The target was a DUF2635 domain-containing protein from Saccharibacter, and the sequence used may be just one domain of it. Its binding site combined a loop near the N-terminus, a short helix bearing hydrophobic side chains and an arginine, and an aspartate in the loop beyond that helix.

Target sequence: MFIKPAQSRVVRHPGTLRLLSSDGENVTPSPFWHRLLAVGDVIECAPPSSEPQPSQKLSSALTERRTEEGKTP

Starting design, an 87-residue minibinder: SMEAMVERLERVRSRRERRRILRELVRRMDALGEGVSERHRIEFDSAARQFRVWAEILEEMEEASPQALREFRGYMLLAMEVAAAPQ

In silico complex, binder last:
Amino acid sequence: MFIKPAQSRVVRHPGTLRLLSSDGENVTPSPFWHRLLAVGDVIECAPPSSEPQPSQKLSSALTERRTEEGKTP
Amino acid sequence: SMEAMVERLERVRSRRERRRILRELVRRMDALGEGVSERHRIEFDSAARQFRVWAEILEEMEEASPQALREFRGYMLLAMEVAAAPQ
Repeated sequence: MFIKPAQSRVVRHPGTLRLLSSDGENVTPSPFWHRLLAVGDVIECAPPSSEPQPSQKLSSALTERRTEEGKTP
Repeated sequence: SMEAMVERLERVRSRRERRRILRELVRRMDALGEGVSERHRIEFDSAARQFRVWAEILEEMEEASPQALREFRGYMLLAMEVAAAPQ
């Protein structure tokens, strides 16, 4: 299952206490993760894929300048 | 102390007694959070919520395995460290 922390949450893996990536990561389904999903600490999302040119803005480091609309060259 | 209560969970055989201890631990975690500043609020609240989630799972388990208790203790210690940090 692919999950990320809910907005403004800090979420850590059991045992290791490693931070759950804010972009999300794939985790082994478990009662712990299902419960976090149910209480709203994490949200299930689509894994990151290669980004086509966004209709609104770029989500890469290139967006640090200006958001542009256009076709992917 | 909260640490001593978690250590006692390893010795408790009664599911009823385990639930009683777990509910008191959650209550103490909530009280601990009252002293946490805005600077640390997000980190504390997230650790406390994960602690509560683990407490609910431990209440449902037939036996609380040593590994499950170690993971539960990890979130408790994290929250306690955040609460003890300079505010």

The binder met the site through its third and fourth helices. All structures and outcomes here were computed rather than measured, and real binding may differ.

The first candidate changed binder tyrosine 75 to phenylalanine, in helix 4. The tyrosine hydrogen-bonded to the backbone of target Arg12 and His13 and lay against Arg12, Pro14, Leu17 and Phe32. In the prediction, the substitution appeared to have no effect on binding. Phenylalanine kept only the contacts with Pro14, Leu17 and Phe32, suggesting that the hydroxyl was dispensable in this setting. The starting design remained the current lead.

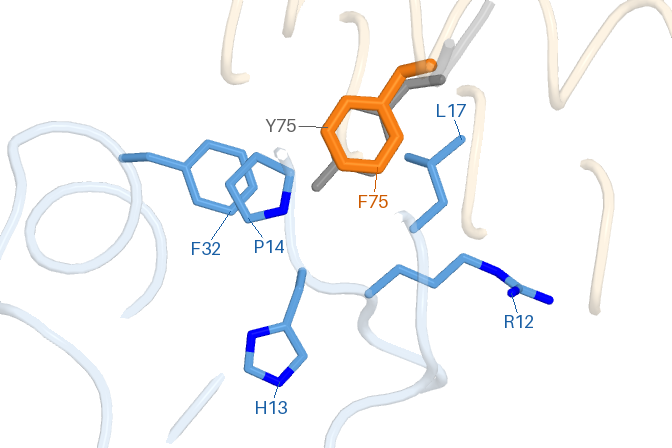
Tyrosine 75 to phenylalanine, with the old side chain in gray, the new one in orange, and target Arg12, His13, Pro14, Leu17 and Phe32 in blue. Only one of the repeated predictions is pictured each time, with dashes for its possible hydrogen bonds; the discussion ignores those that don't recur across predictions.

In helix 3, binder glutamine 50 was changed to lysine. The glutamine nestled among target Val11, Phe32 and Leu36 and hydrogen-bonded to the Arg12 backbone. Against the current lead, the substitution lowered predicted affinity. The binder could no longer be placed reliably, perhaps because a positive charge was costly to bury among those hydrophobic groups.

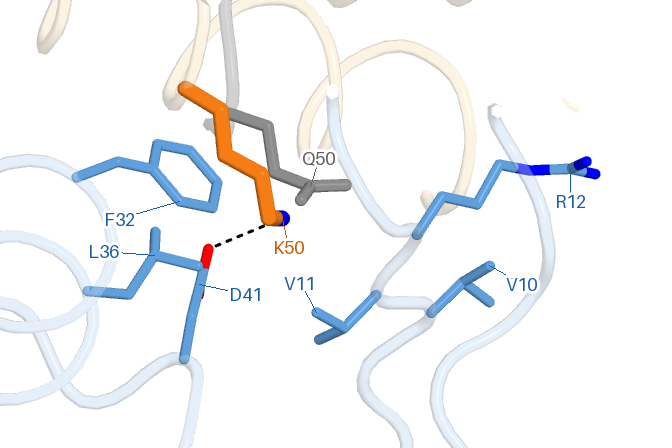
Glutamine 50 to lysine, near target Val11, Arg12, Phe32 and Leu36.

Next came binder isoleucine 42 to glutamine, at a helix 3 position that only grazed target Ser8 and Val10. The substitution was computed to be binding-neutral and was not kept. Glutamine merely brushed Ser8, so the position was probably too peripheral to matter much.

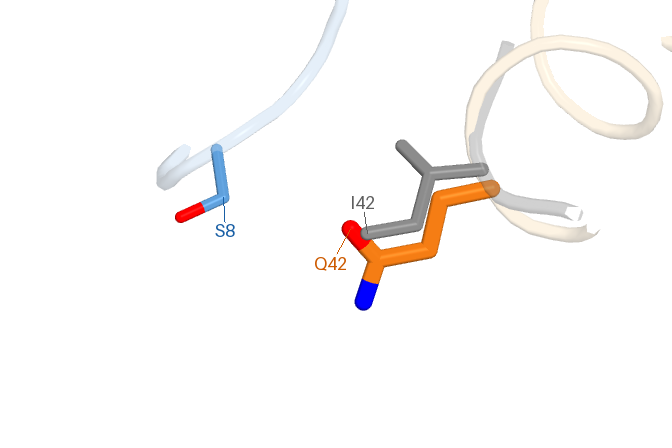
Isoleucine 42 to glutamine beside target Ser8, with the old binder superimposed on the new pose.

Binder arginine 49 to tyrosine replaced a helix 3 residue that rested on target Asp41 and formed a salt bridge with it, while lying near the positive charge of target Arg9. According to the prediction, this candidate bound worse than the current lead. Its placement was uncertain, and the salt bridge was likely worth more than any relief from repulsion.

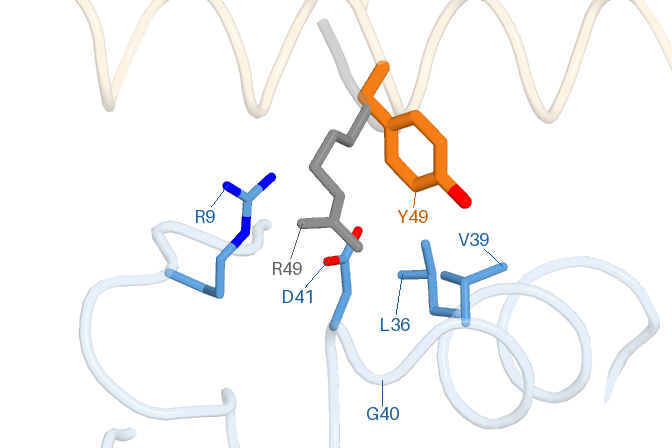
Arginine 49 to tyrosine, near target Arg9, Leu36, Val39 and Asp41.

Binder tryptophan 54 to leucine was then examined, where the indole ring leaned from helix 3 onto target Phe32. Predicted binding was greatly enhanced, and this candidate became the current lead. Leucine still touched Phe32, but its neighbours shifted: binder Gln50 gained a hydrogen bond to the target Val10 backbone and left Val11, binder Tyr75 left Phe32, and binder Arg49 no longer rested on Asp41. The smaller hydrophobic side chain may have let the helix seat more comfortably.

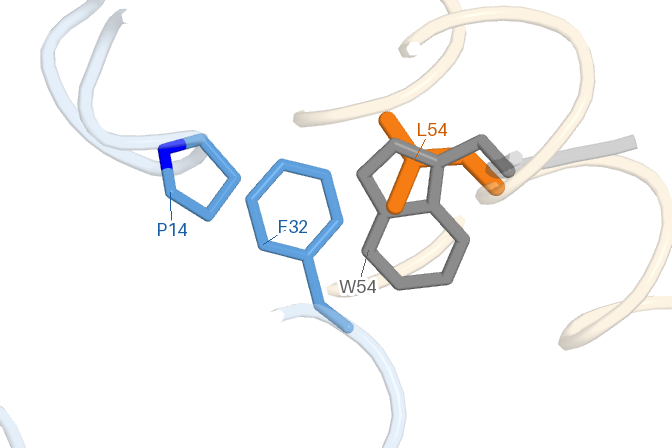
Tryptophan 54 to leucine, with target Pro14 and Phe32.

On that background, binder glutamine 50 was changed to histidine. The glutamine now touched target Phe32 and Leu36 and bonded to the Val10 backbone. The substitution appeared to improve modelled binding and was carried forward. Histidine contacted Val11, Phe32 and Leu36 and hydrogen-bonded to Asp41, although binder Ile57 lost contact with target Arg35. A flat ring with polar nitrogens plausibly suited a hydrophobic hollow edged by a carboxylate.

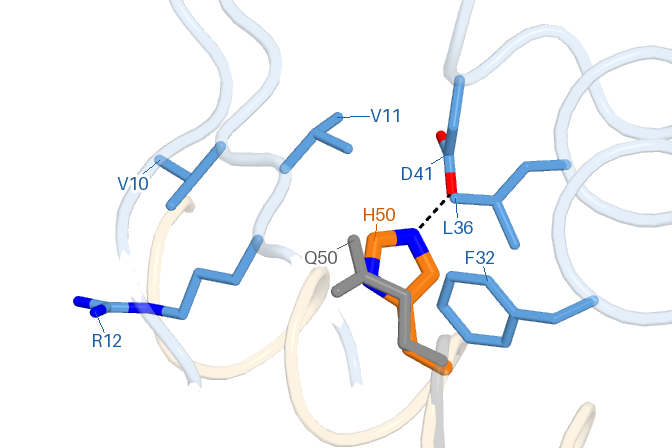
Glutamine 50 to histidine, among target Val10, Val11, Phe32, Leu36 and Asp41.

Further along helix 3, binder glutamate 60 to tyrosine altered a salt-bridge partner of target Arg35. Relative to the current lead, it reduced expected affinity. Tyrosine found no lasting contact with the target, so the charge pair was apparently given up for nothing.

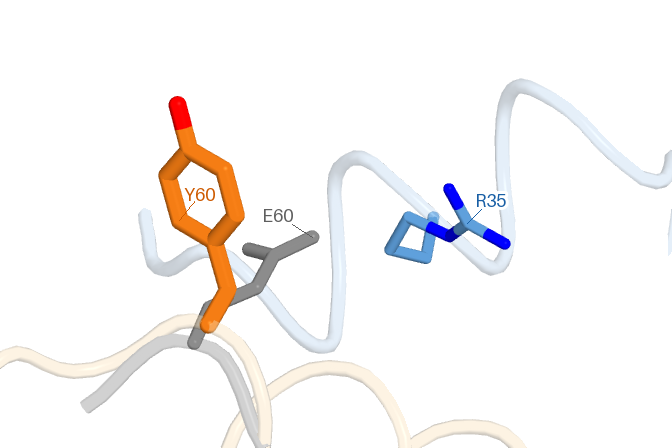
Glutamate 60 to tyrosine, beside target Arg35.

Binder glutamate 56, one turn earlier, also formed a salt bridge with target Arg35. Changing glutamate 56 to tyrosine was a large predicted loss for binding. The ring lay against Arg35, but the salt bridge from binder Glu60 disappeared too. Binder His50 also let go of target Leu36 and Asp41, bonding to the Arg12 backbone instead. Other small gains evidently could not make up for leaving Arg35 without its acidic partners.

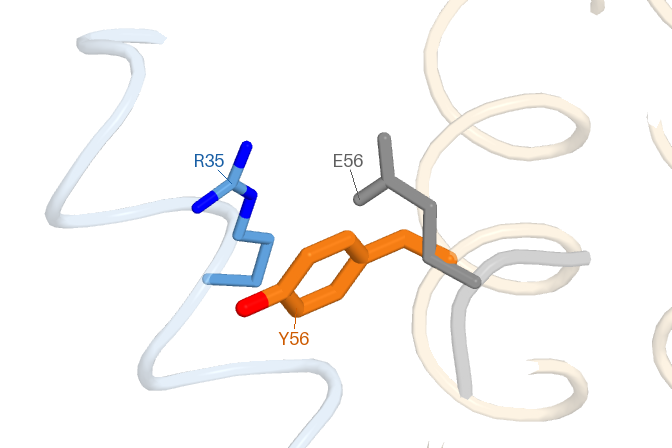
Glutamate 56 to tyrosine, beside target Arg35.

Binder leucine 54 to glutamine put a polar side chain where leucine had touched target Phe32. The prediction had this candidate binding worse than the current lead. Glutamine still reached Phe32, and several neighbours regained contacts, while binder Leu78 lost its contact with target Arg12. An amide was probably a poorer partner for the aromatic ring than a hydrocarbon.

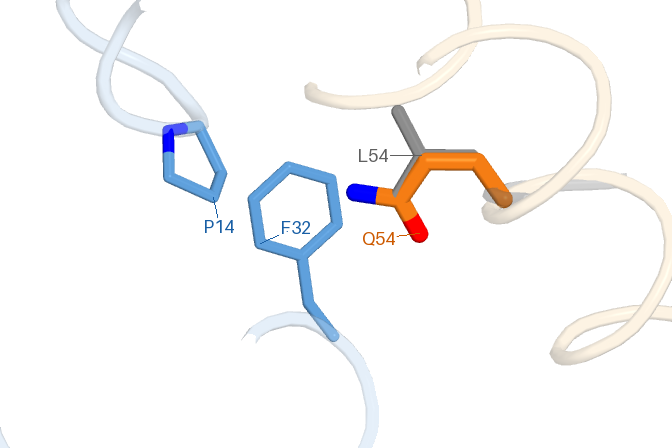
Leucine 54 to glutamine, with target Pro14 and Phe32.

In helix 4, binder glutamate 71 to leucine was tested at a position resting on target Pro14. Computed binding was sharply diminished. Leucine touched the same proline and nothing else changed at the interface, so the contacts did not explain the result.

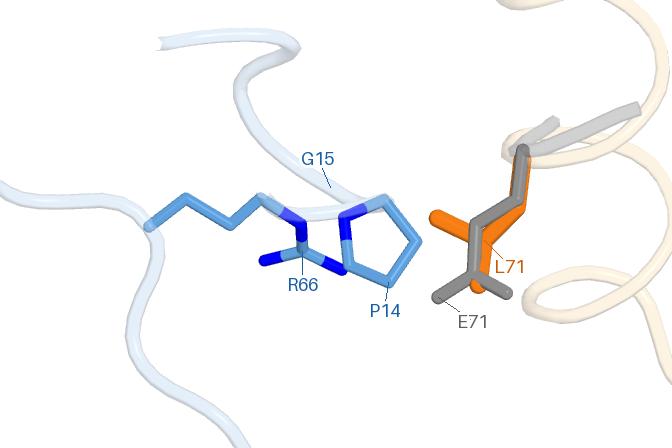
Glutamate 71 to leucine, with target Pro14, Gly15 and Arg66.

Binder histidine 50 to leucine replaced the ring that sat among target Val11, Phe32 and Leu36 and bonded to Asp41. This appeared to impair predicted binding severely. No dependable binding arrangement emerged. Leucine cannot form side-chain hydrogen bonds, whereas both glutamine and histidine had done so here, which suggested that hydrophobicity alone was insufficient.

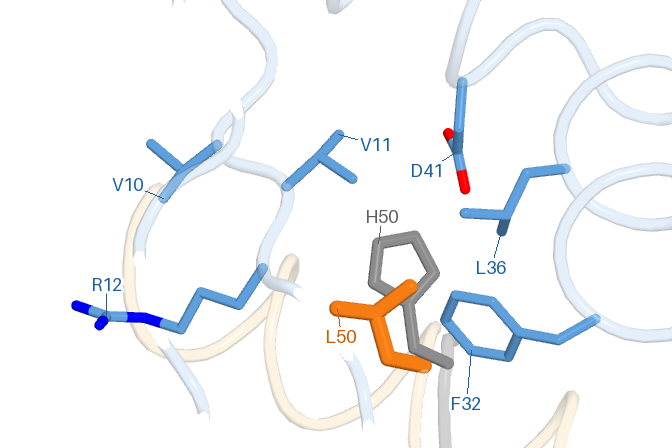
Histidine 50 to leucine, among target Val11, Phe32, Leu36 and Asp41.

Binder serine 46 was then changed to phenylalanine. From helix 3, the serine touched target Val10 and hydrogen-bonded to its backbone. With the current lead as the baseline, the substitution raised predicted affinity, and it was adopted. The ring spread across target Arg9, Val10 and Asp41, and binder Arg49 settled onto Asp41, clear of Arg9. The broader contact and reduced repulsion likely outweighed the loss of hydrogen bonds from the serine and from binder Tyr75 to the target Arg12 backbone.

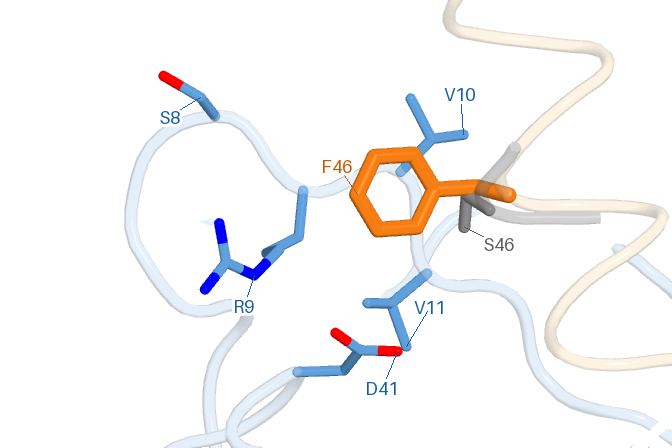
Serine 46 to phenylalanine, near target Arg9, Val10 and Asp41.

Binder tyrosine 75 to phenylalanine was tried again on this lead, in which the tyrosine touched only target Pro14 and Leu17. The substitution was a large loss for modelled binding. Phenylalanine additionally reached Arg12 and Phe32, but binder His50 lost its bond to target Asp41, binder Leu78 left target Leu17, and binder Arg49 again approached target Arg9. These indirect shifts may explain the cost. A substitution that had been neutral in the starting design could not be assumed neutral in its descendants.

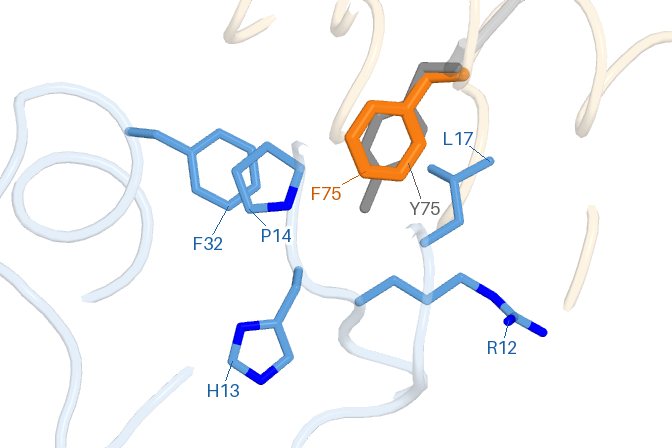
Tyrosine 75 to phenylalanine, with target Arg12, Pro14, Leu17 and Phe32.

Binder phenylalanine 46 to aspartate exchanged the ring covering target Arg9, Val10 and Asp41 for a short acid. This candidate was predicted to bind worse than the current lead. Aspartate touched Val10 and bonded to its backbone, much as serine had, while binder Arg49 lifted off Asp41 and lay close to Arg9. Surface coverage seemed to count for more here than a backbone hydrogen bond.

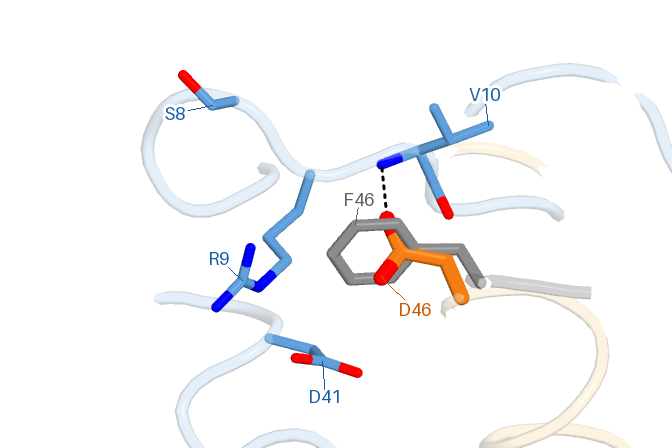
Phenylalanine 46 to aspartate, near target Arg9, Val10 and Asp41.

Binder glutamate 71 to threonine was examined at the position touching target Pro14. Expected binding was greatly diminished, and the binder had no trustworthy placement. With both a hydrophobic and a small polar replacement faring badly, the glutamate's charge may have mattered, though its contacts revealed no charged partner.

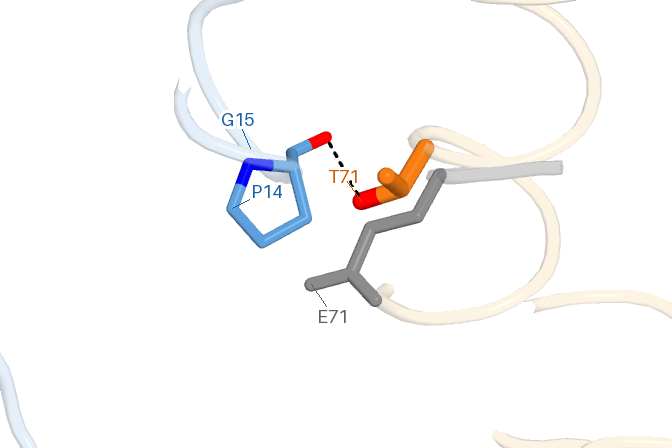
Glutamate 71 to threonine, with target Pro14 and Gly15.

Binder leucine 54 to phenylalanine returned an aromatic ring to the position facing target Phe32. In the prediction, it appeared to impair binding heavily. The complex could not be modelled with confidence. Together with the tryptophan result, this suggested that a bulky, rigid ring fitted this spot less well than leucine.

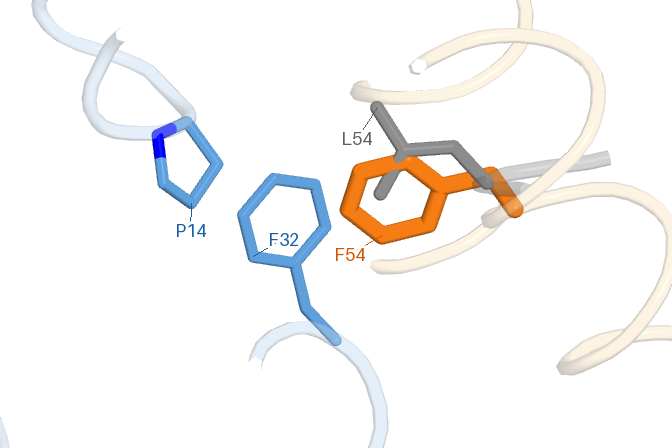
Leucine 54 to phenylalanine, with target Pro14 and Phe32.

The best design overall carried tryptophan 54 to leucine, glutamine 50 to histidine and serine 46 to phenylalanine. It was predicted to bind far better than the starting design, with a confidently modelled interface.

Final design: SMEAMVERLERVRSRRERRRILRELVRRMDALGEGVSERHRIEFDFAARHFRVLAEILEEMEEASPQALREFRGYMLLAMEVAAAPQ

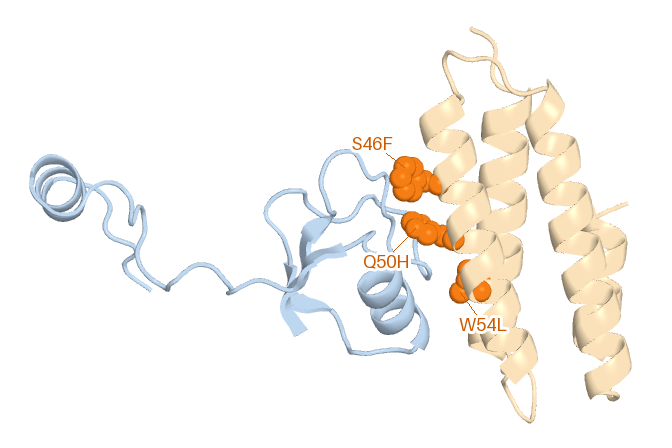
The final complex, with the target in pale blue, the binder in pale orange and the side chains that differ from the start as orange spheres.

For this target, the predictions favored an interface carried mainly by binder helix 3. They preferred an aromatic ring at position 46 over target Arg9, Val10 and Asp41, histidine at 50 to combine hydrophobic contact with a bond to Asp41, and a compact aliphatic leucine at 54 against Phe32. Binder Val53 and Ile57, never varied, completed the hydrophobic contact with the target helix. Around this core, the predictions favored complementary charges: binder Arg49 for target Asp41, and binder Glu56 and Glu60 for target Arg35. Binder Glu43 also paired with target Arg12 in the final model, but went untested. In helix 4, Glu71 and Tyr75 were best retained against the target's Pro14 loop, alongside the untested Leu78.

The predictions disfavored trading the tested salt bridges for tyrosine, lysine or leucine at binder position 50, aromatic rings or glutamine at 54, small polar residues at 46, and leucine or threonine at 71. Once the other substitutions were in place, they also disfavored removing the hydroxyl of binder Tyr75.